User: The target is a DUF5329 domain-containing protein from Paracoccus: MSAMKPAALALLVALAHPAQAEAPPPVVAQEIEALLDSIESSGCRFNRNGTWYAAEKVRPHLQTKLDYIAKRGKLTSTEQFIDLAASKSSVSGKPYLIQCGSDPEQASRAWLLQKLKALRS

The starting binder is a nanobody: QVQLVESGGGLVQAGGSLRLSCAASGYTIDDYVMGWFRQAPGKEREGVAAMYGDGSLPLYADSVKGRFTISRDKGKNTVYLQMDSLKPEDTATYYCAAGVVPNVDRDYKHWGQGTQVTVSS

Computed backbone of the complex, before any changes:
């Protein structure tokens, strides 16, 4: 009689709990760290929304994005991080660009995907 | 459910200032990317400013950088756009928007109805 009421209430509370962000899988976290290291050591400059930044300024900026996204969203792949944080401006929609030495500019997304492929090979 | 209500628009002389407010209800802004957009008659809607809802990483369109400031009041669940040194080309309907991920405006799922800003010369 009375013993079933507490269990039913507890079950409803558990089912009603909001989804919580989970830490990324360890391999994803390792790949993201390696990509951030690659950016920092690249000697390239990065264009975000029309302004060029040295690599040393970009690394902490992307770390702040990683921290925000991982805490509030479910980050389940490295490609997801690249798309959410490092591919396009949230204001202008313009792609982020990278320029290394005298090489032509290219999309930061493409450069990062090439580095990711190299990490996995 | 999720609602965004802009206020604070009006008529102002060139060189003047306005502060727009975006009151959010149905969710906490901390968990979203918050953005301001504008659309002048006959033009496409353009991004003006964005930030993560916890106040981090503000970003501005080049046309308003140095003149506009995005901010928030956590206790009021409200985002602001301070607009200084206003120019006639700033005349537009201004929209507040919220997105689950930090992406371009097509990923902003929630939009306010807009507030008119008119800058006279």
């Amino acid at each position: 009689m009375s013993a079933m009421k507490p269990a039913a209430l507890a079950l409803l509370v558990a089912l009603a709990h909001p989804a919580q962000a989970e830490a990324p899988p360890p391999v994803v976290a390792q790949e993201i760290e390696a990509l951030l290291d690659s950016i920092e050591s690249s000697g390239c400059r990065f264009n975000r929304n029309g302004t060029w930044y040295a690599a040393e300024k970009v690394r902490p900026h992307l770390q702040t994005k990683l921290d925000y996204i991982a805490k509030r969203g479910k980050l389940t792949s490295t490609e997801q991080f690249i798309d959410l944080a490092a591919s396009k401006s949230s204001v202008s929609g313009k792609p982020y660009l990278i320029q290394c030495g005298s090489d032509p500019e290219q999309a930061s997304r493409a450069w990062l995907l090439q580095k990711l492929k190299a990490l996995r090979s | 459910q999720v609602q965004l209500v802009e206020s604070g628009g009006g008529l102002v002389q060139a060189g003047g200032s306005l502060r727009l407010s975006c009151a959010a209800s149905g969710y906490t802004i901390d968990d979203y990317v918050m953005g301001w957009f504008r659309q002048a008659p006959g033009k496409e809607r353009e991004g003006v400013a964005a930030m993560y809802g916890d106040g981090s990483l503000p970003l501005y369109a080049d046309s308003v950088k140095g003149r506009f400031t995005i901010s928030r009041d956590k206790g009021k669940n409200t985002v602001y756009l301070q607009m200084d040194s206003l120019k006639p080309e700033d005349t537009a309907t201004y929209y507040c928007a919220a997105g689950v991920v930090p992406n371009v405006d097509r990923d902003y799922k929630h939009w306010g109805q807009g507030t008119q800003v008119t800058v006279s010369s």

Where do they meet?

Expert: Numbering each chain sequentially, the site covers the target's helical stretch from His61 to Arg72, helix residues Gln80, Asp83 and Leu84, and loops at Asn49, Gly73 to Leu75 and Lys88 to Val91. All structures and changes in binding here are predictions, not measurements.

User: In the binder, CDR1's Tyr32 hydrogen-bonds through its backbone to target Tyr68, and CDR2's Tyr52 lies against Lys65 and Tyr68. How would predicted binding shift with Y32L/Y52V?

Expert: It would weaken greatly, leaving no reliable pose. Losing two aromatic rings may strip away packing, though either mutation could be responsible.

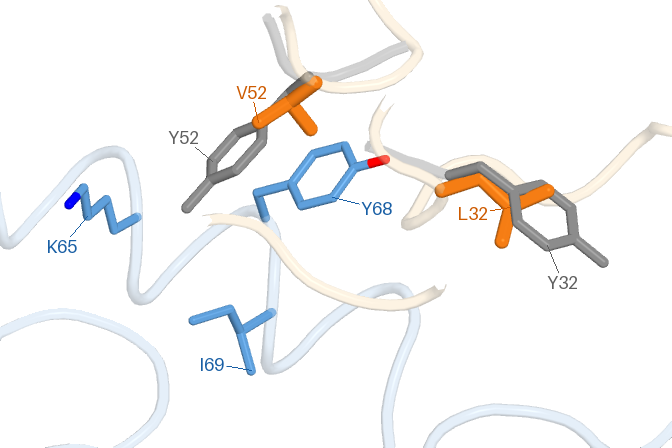
Y32L/Y52V near target Lys65, Tyr68 and Ile69, with old side chains gray, new ones orange and target residues blue. Dashes in these pictures mark polar contacts in a single prediction; some don't hold up in repeat predictions, and the text doesn't count them.

User: CDR2's Asp54 rests on target Tyr68 and forms a salt bridge with Arg72, while CDR3's Arg106 sits near the like-charged Lys88. Weaker or stronger with D54N/R106D?

Expert: Predicted to be far weaker, with no dependable pose. Any relief of repulsion may be outweighed by losing the salt bridge or arginine's reach.

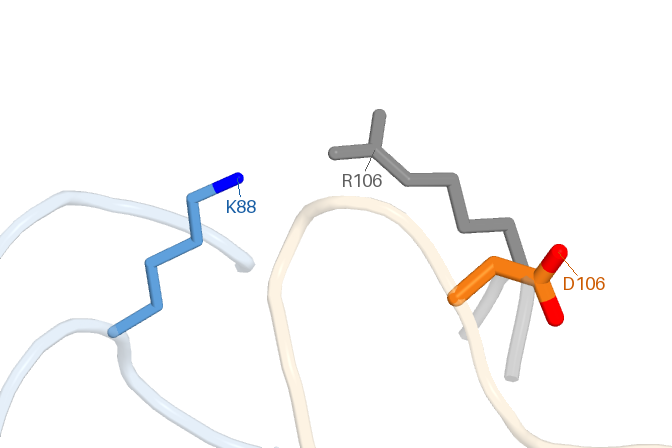
R106D beside target Lys88.

User: In CDR3, Asn103 grazes target Asp83, Leu84 and Ser90, and Val104 has no lasting contact. Would you expect N103Y/V104Y to loosen the hold?

Expert: Yes, the modelled hold loosens and the placement becomes uncertain. Two large rings may crowd the loop.

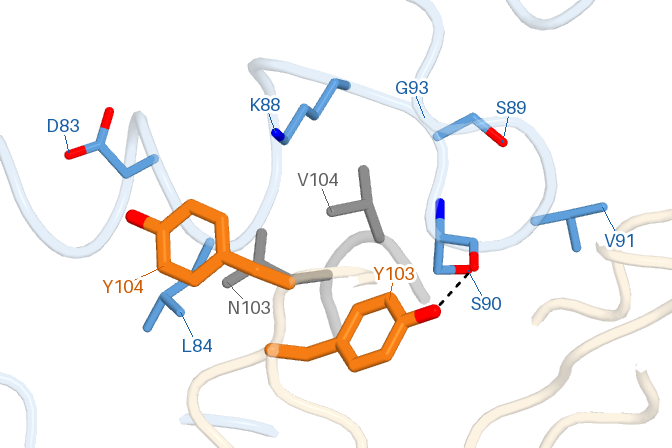
N103Y/V104Y near target Asp83, Leu84 and Ser90.

User: CDR2's Leu59 nestles against target Asn49 and Val91. Will the target be bound less tightly after L59F?

Expert: Yes, much less tightly in the prediction, and no clear pose emerges. A rigid ring may fit poorly with the rest of the binder unchanged.

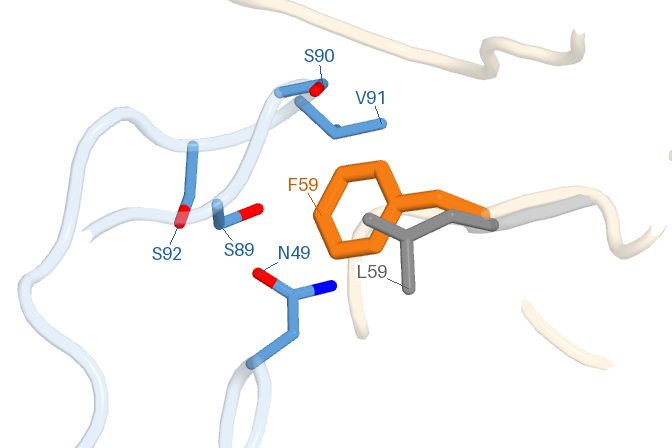
L59F near target Asn49 and Val91.

User: CDR1's Asp31 pairs with target Arg72, and CDR2's Leu57 covers His61, Thr64 and Lys65. Is binding worse or better with D31E/L57S?

Expert: Computed binding is far worse, without a trustworthy pose. Small, polar serine probably cannot replace leucine's packing, though glutamate may contribute.

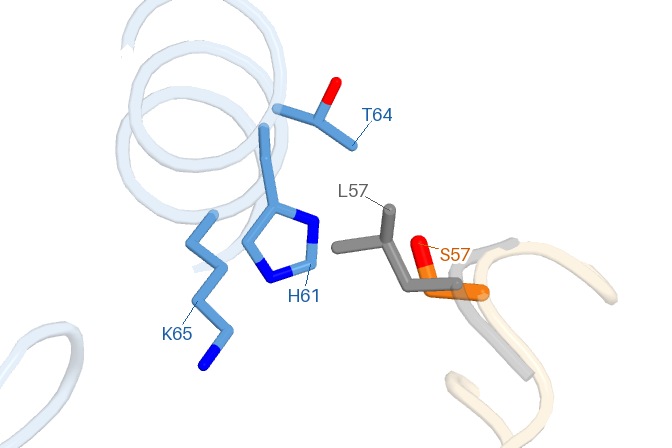
L57S beside target His61, Thr64 and Lys65.

User: Binder Asn103 only skims the target, and Arg106 neighbors target Lys88. Which direction does affinity move with N103I/R106P?

Expert: Predicted affinity falls sharply, and the pose is unresolved. Proline restricts the backbone and isoleucine removes a polar group, so either might disturb CDR3.

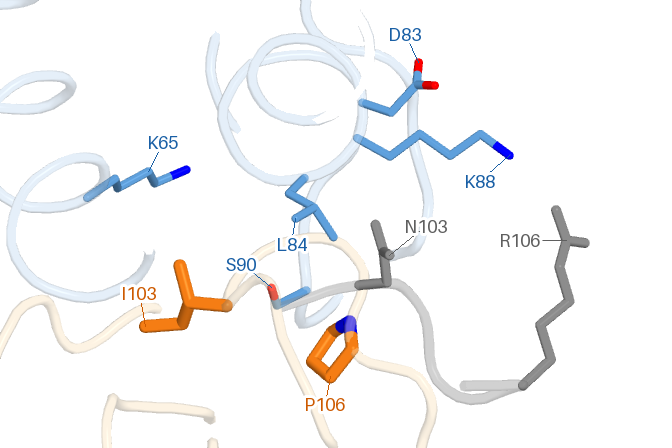
N103I/R106P near target Asp83, Leu84, Lys88 and Ser90.

User: Binder Leu59 touches target Asn49 and Val91, and CDR3's Pro102 touches Ile69. How would binding shift with L59Y/P102W?

Expert: It would probably stay about level, so the running best stands. Tyr59 keeps leucine's partners, and Trp102 lies against target Arg72 and Lys74. Binder Gly53 gains a backbone hydrogen bond to Tyr68, and Tyr108 gains packing on Ser90. These gains may offset a cost of the ring at 59.

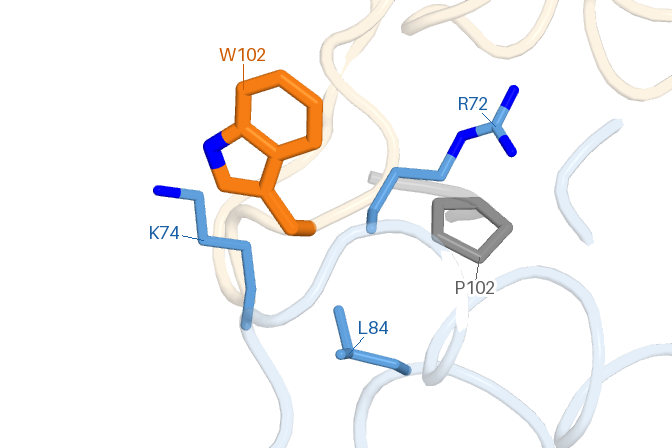
P102W near target Arg72, Lys74 and Leu84.

User: Weaker or stronger with R106T alone, replacing the binder arginine near target Lys88?

Expert: Weaker, by prediction, with no settled pose. Arginine apparently offers something that outweighs the like charge, though its starting contacts don't reveal what.

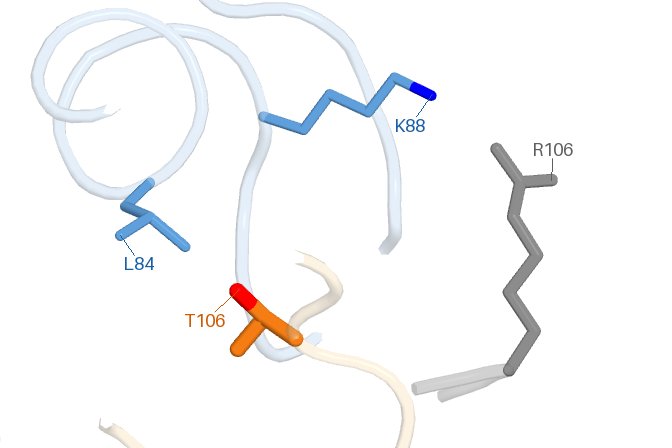
R106T near target Leu84 and Lys88.

User: CDR3's Tyr108 hydrogen-bonds to the backbone of target Ser90. Would you expect Y108Q to loosen the hold?

Expert: Yes, the predicted hold loosens greatly, and the binder has no firm placement. In this version of CDR3, tyrosine may provide an anchor that glutamine cannot.

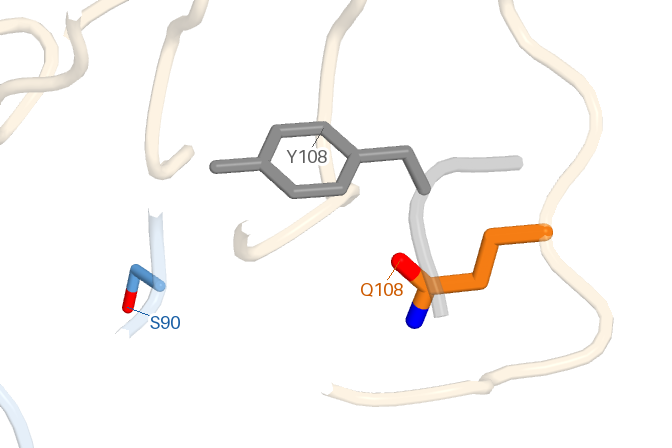
Y108Q beside target Ser90.

User: Binder Tyr52 leans on target Lys65 and Tyr68, and Asp54 meets Tyr68 and Arg72. Will the target be bound less tightly after Y52F/D54E?

Expert: Yes, less tightly as modelled, with an uncertain pose. Ring and charge survive, so the missing hydroxyl or the longer acid may matter.

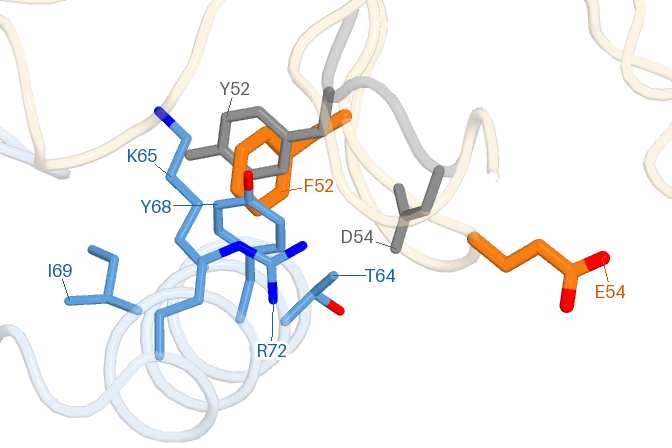
Y52F/D54E near target Lys65, Tyr68 and Arg72.

User: Is binding worse or better with D31E alone, at the binder's CDR1 salt bridge to target Arg72?

Expert: Predicted to be worse, with no reliable pose. The charge is unchanged, which suggests the bridge needs aspartate's shorter reach.

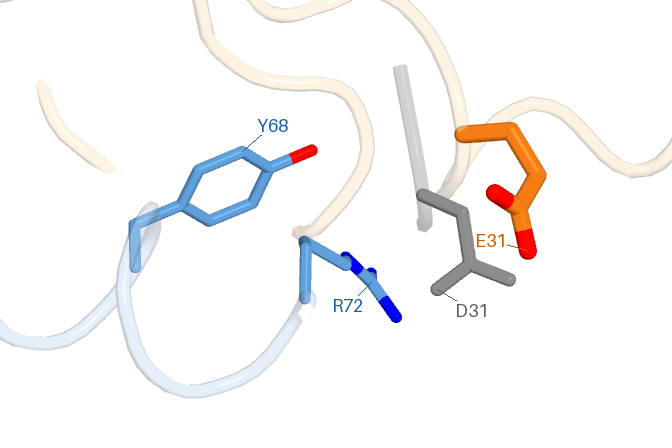
D31E near target Tyr68 and Arg72.

User: Binder Leu59 still meets target Asn49 and Val91, and Pro102 meets Ile69. Which direction does affinity move with L59V/P102L?

Expert: Steeply upward in the prediction, making this mutant the running best. Val59 touches Val91, while Leu102 reaches Arg72 and Gly73. Binder Ala50 gains packing on Val91, Val104 gains it on Asp83, and a backbone hydrogen bond to Tyr68 appears at Gly53 as Tyr32's disappears. A smaller residue at 59 and a freer CDR3 may seat the binder better, but their effects aren't separated.

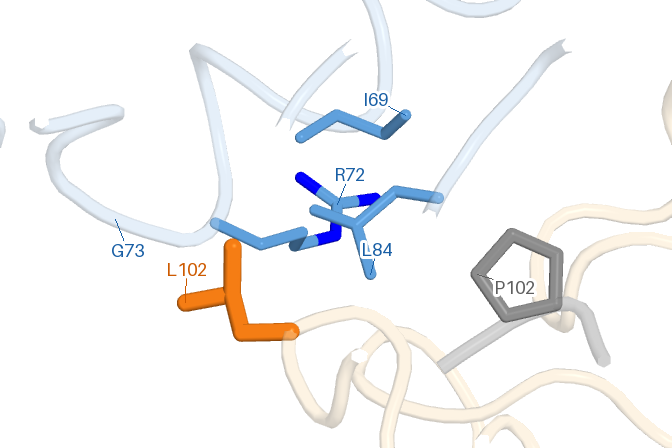
P102L near target Ile69, Arg72 and Gly73.

User: On that running best, how would binding shift with L57P, where the binder's leucine covers target His61, Thr64 and Lys65?

Expert: It would likely weaken a great deal, with no convincing pose. As with serine, leucine's nonpolar reach is lost, and proline may also bend CDR2.

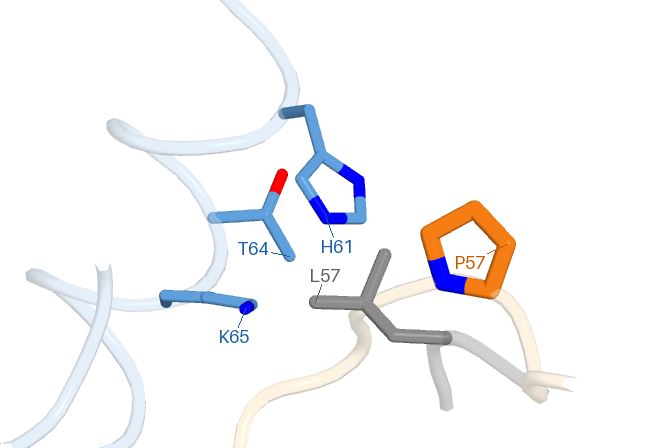
L57P beside target His61, Thr64 and Lys65.

User: CDR3's Val100 has no persistent target contact. Weaker or stronger with V100F?

Expert: Predicted to be stronger, so it joins the running best. Phe100 makes no persistent contact either, and binder Val101 loses its packing on target Ile69. The contacts don't explain the gain.

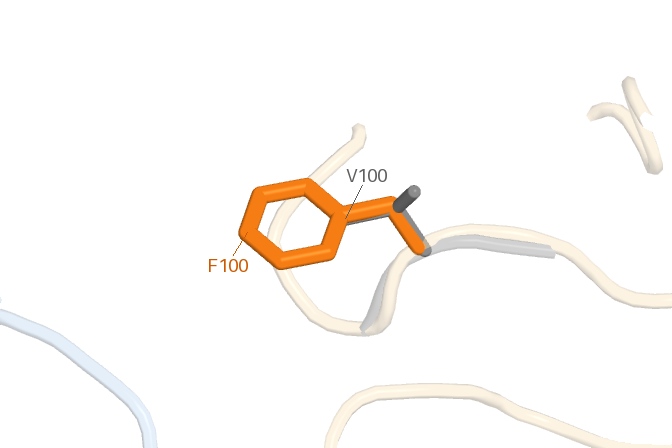
V100F, with no target residue near enough to draw.

User: CDR3's Gly99 has no regular target contact, while Tyr108 packs against target Ser90 and bonds to its backbone. Would you expect G99K/Y108N to loosen the hold?

Expert: No, the computed hold tightens, and both mutations are carried forward. Lys99 just brushes target Leu84, and Asn108 has no stable contact. Binder Leu102 gains packing on Ile69, Arg72 and Leu75. Meanwhile Ala50 leaves Val91, and hydrogen bonds from binder Asp105 to Lys88 and Arg106 to Leu84 disappear. CDR3 may resettle around Leu102, making the tyrosine dispensable here.

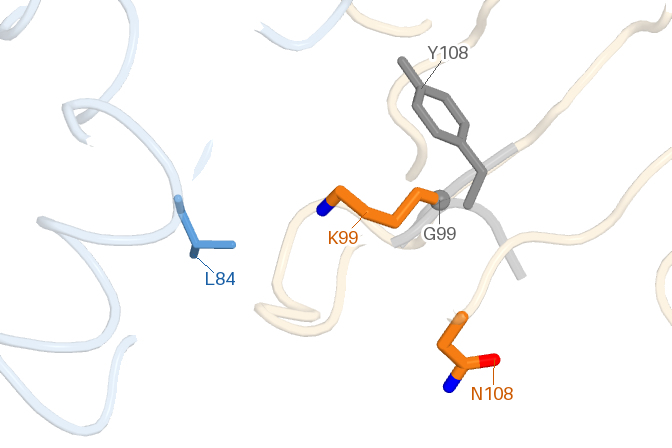
G99K/Y108N near target Leu84.

User: Binder Leu102 now contacts target Ile69 and Arg72 through Leu75, with a backbone hydrogen bond to Gln80. Val104 rests on Gln80, Asp83 and Leu84. Will the target be bound less tightly after L102P/V104T?

Expert: Yes, far less tightly by prediction, with no clear pose. Proline lacks leucine's reach and a backbone NH, and threonine makes a nonpolar contact polar. Either could be costly.

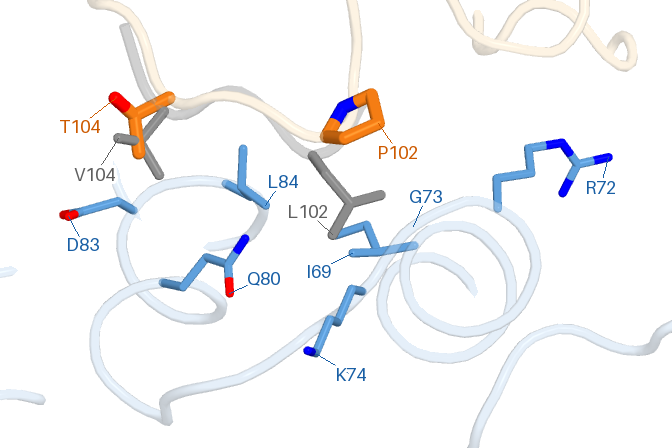
L102P/V104T near target Ile69, Arg72, Gln80 and Leu84.

User: CDR2's Gly53 bonds through its backbone to target Tyr68. Is binding worse or better with G53F?

Expert: Modelled binding is much worse, and the placement is doubtful. This close approach probably leaves no room for a ring, or needs glycine's flexibility.

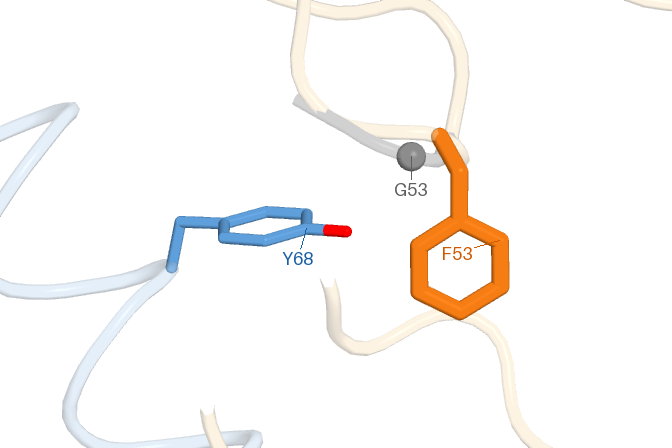
G53F beside target Tyr68.

User: Binder Tyr52 sits on target Lys65 and Tyr68, and Val104 on Gln80, Asp83 and Leu84. Which direction does affinity move with Y52W/V104I?

Expert: Predicted affinity drops steeply, with no dependable pose. Both side chains grow, and either may overfill its space.

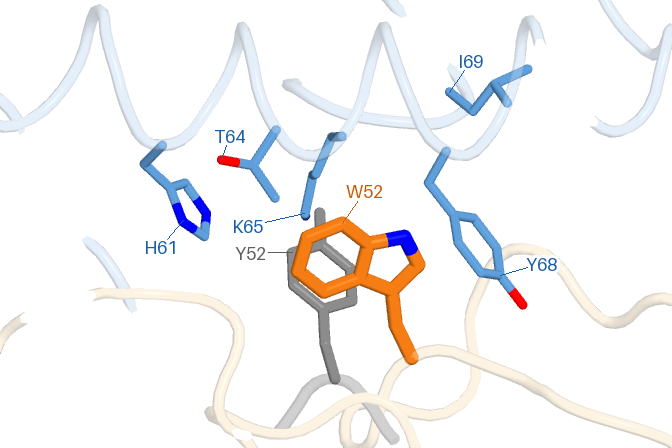
Y52W near target Lys65, Tyr68 and Ile69.

User: Which design is best overall?

Expert: The one carrying L59V/G99K/V100F/P102L/Y108N: QVQLVESGGGLVQAGGSLRLSCAASGYTIDDYVMGWFRQAPGKEREGVAAMYGDGSLPVYADSVKGRFTISRDKGKNTVYLQMDSLKPEDTATYYCAAKFVLNVDRDNKHWGQGTQVTVSS

It is predicted to bind far better than the start, with a confidently modelled interface.

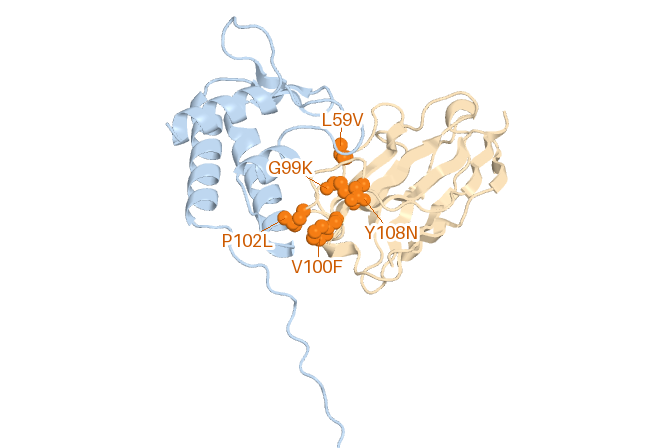
The final complex, with the target pale blue, the binder pale orange and side chains differing from the start as orange spheres.

User: What does this target want from a binder?

Expert: The predictions favor a close fit around target Tyr68 and Arg72. In the binder, that means the short acid Asp31 facing Arg72, backbone hydrogen bonds to Tyr68 from Asp30, Gly53 and Asp54, the ring of Tyr52, and packing from Val101. Leu57 supplies nonpolar cover for target His61 and Thr64.

They also favor aliphatic side chains on either side: binder Val59 against Asn49 and Val91, Leu102 against Ile69 and Arg72 through Leu75, and Val104 against Gln80, Asp83 and Leu84. Support for these, and for Tyr52, comes from paired mutations. Binder Arg106 is worth keeping despite its charge, since it ends up hydrogen-bonded to the backbones of target Asp83 and Lys88. Phe100 helps without steady contact.

The predictions argue against a longer acid at binder position 31, bulk at 53, proline at 57, phenylalanine at 59 and replacing Arg106. Position 108 needs judging in context: glutamine fares badly in the starting loop, while asparagine is accommodated alongside Lys99 in the remodelled one.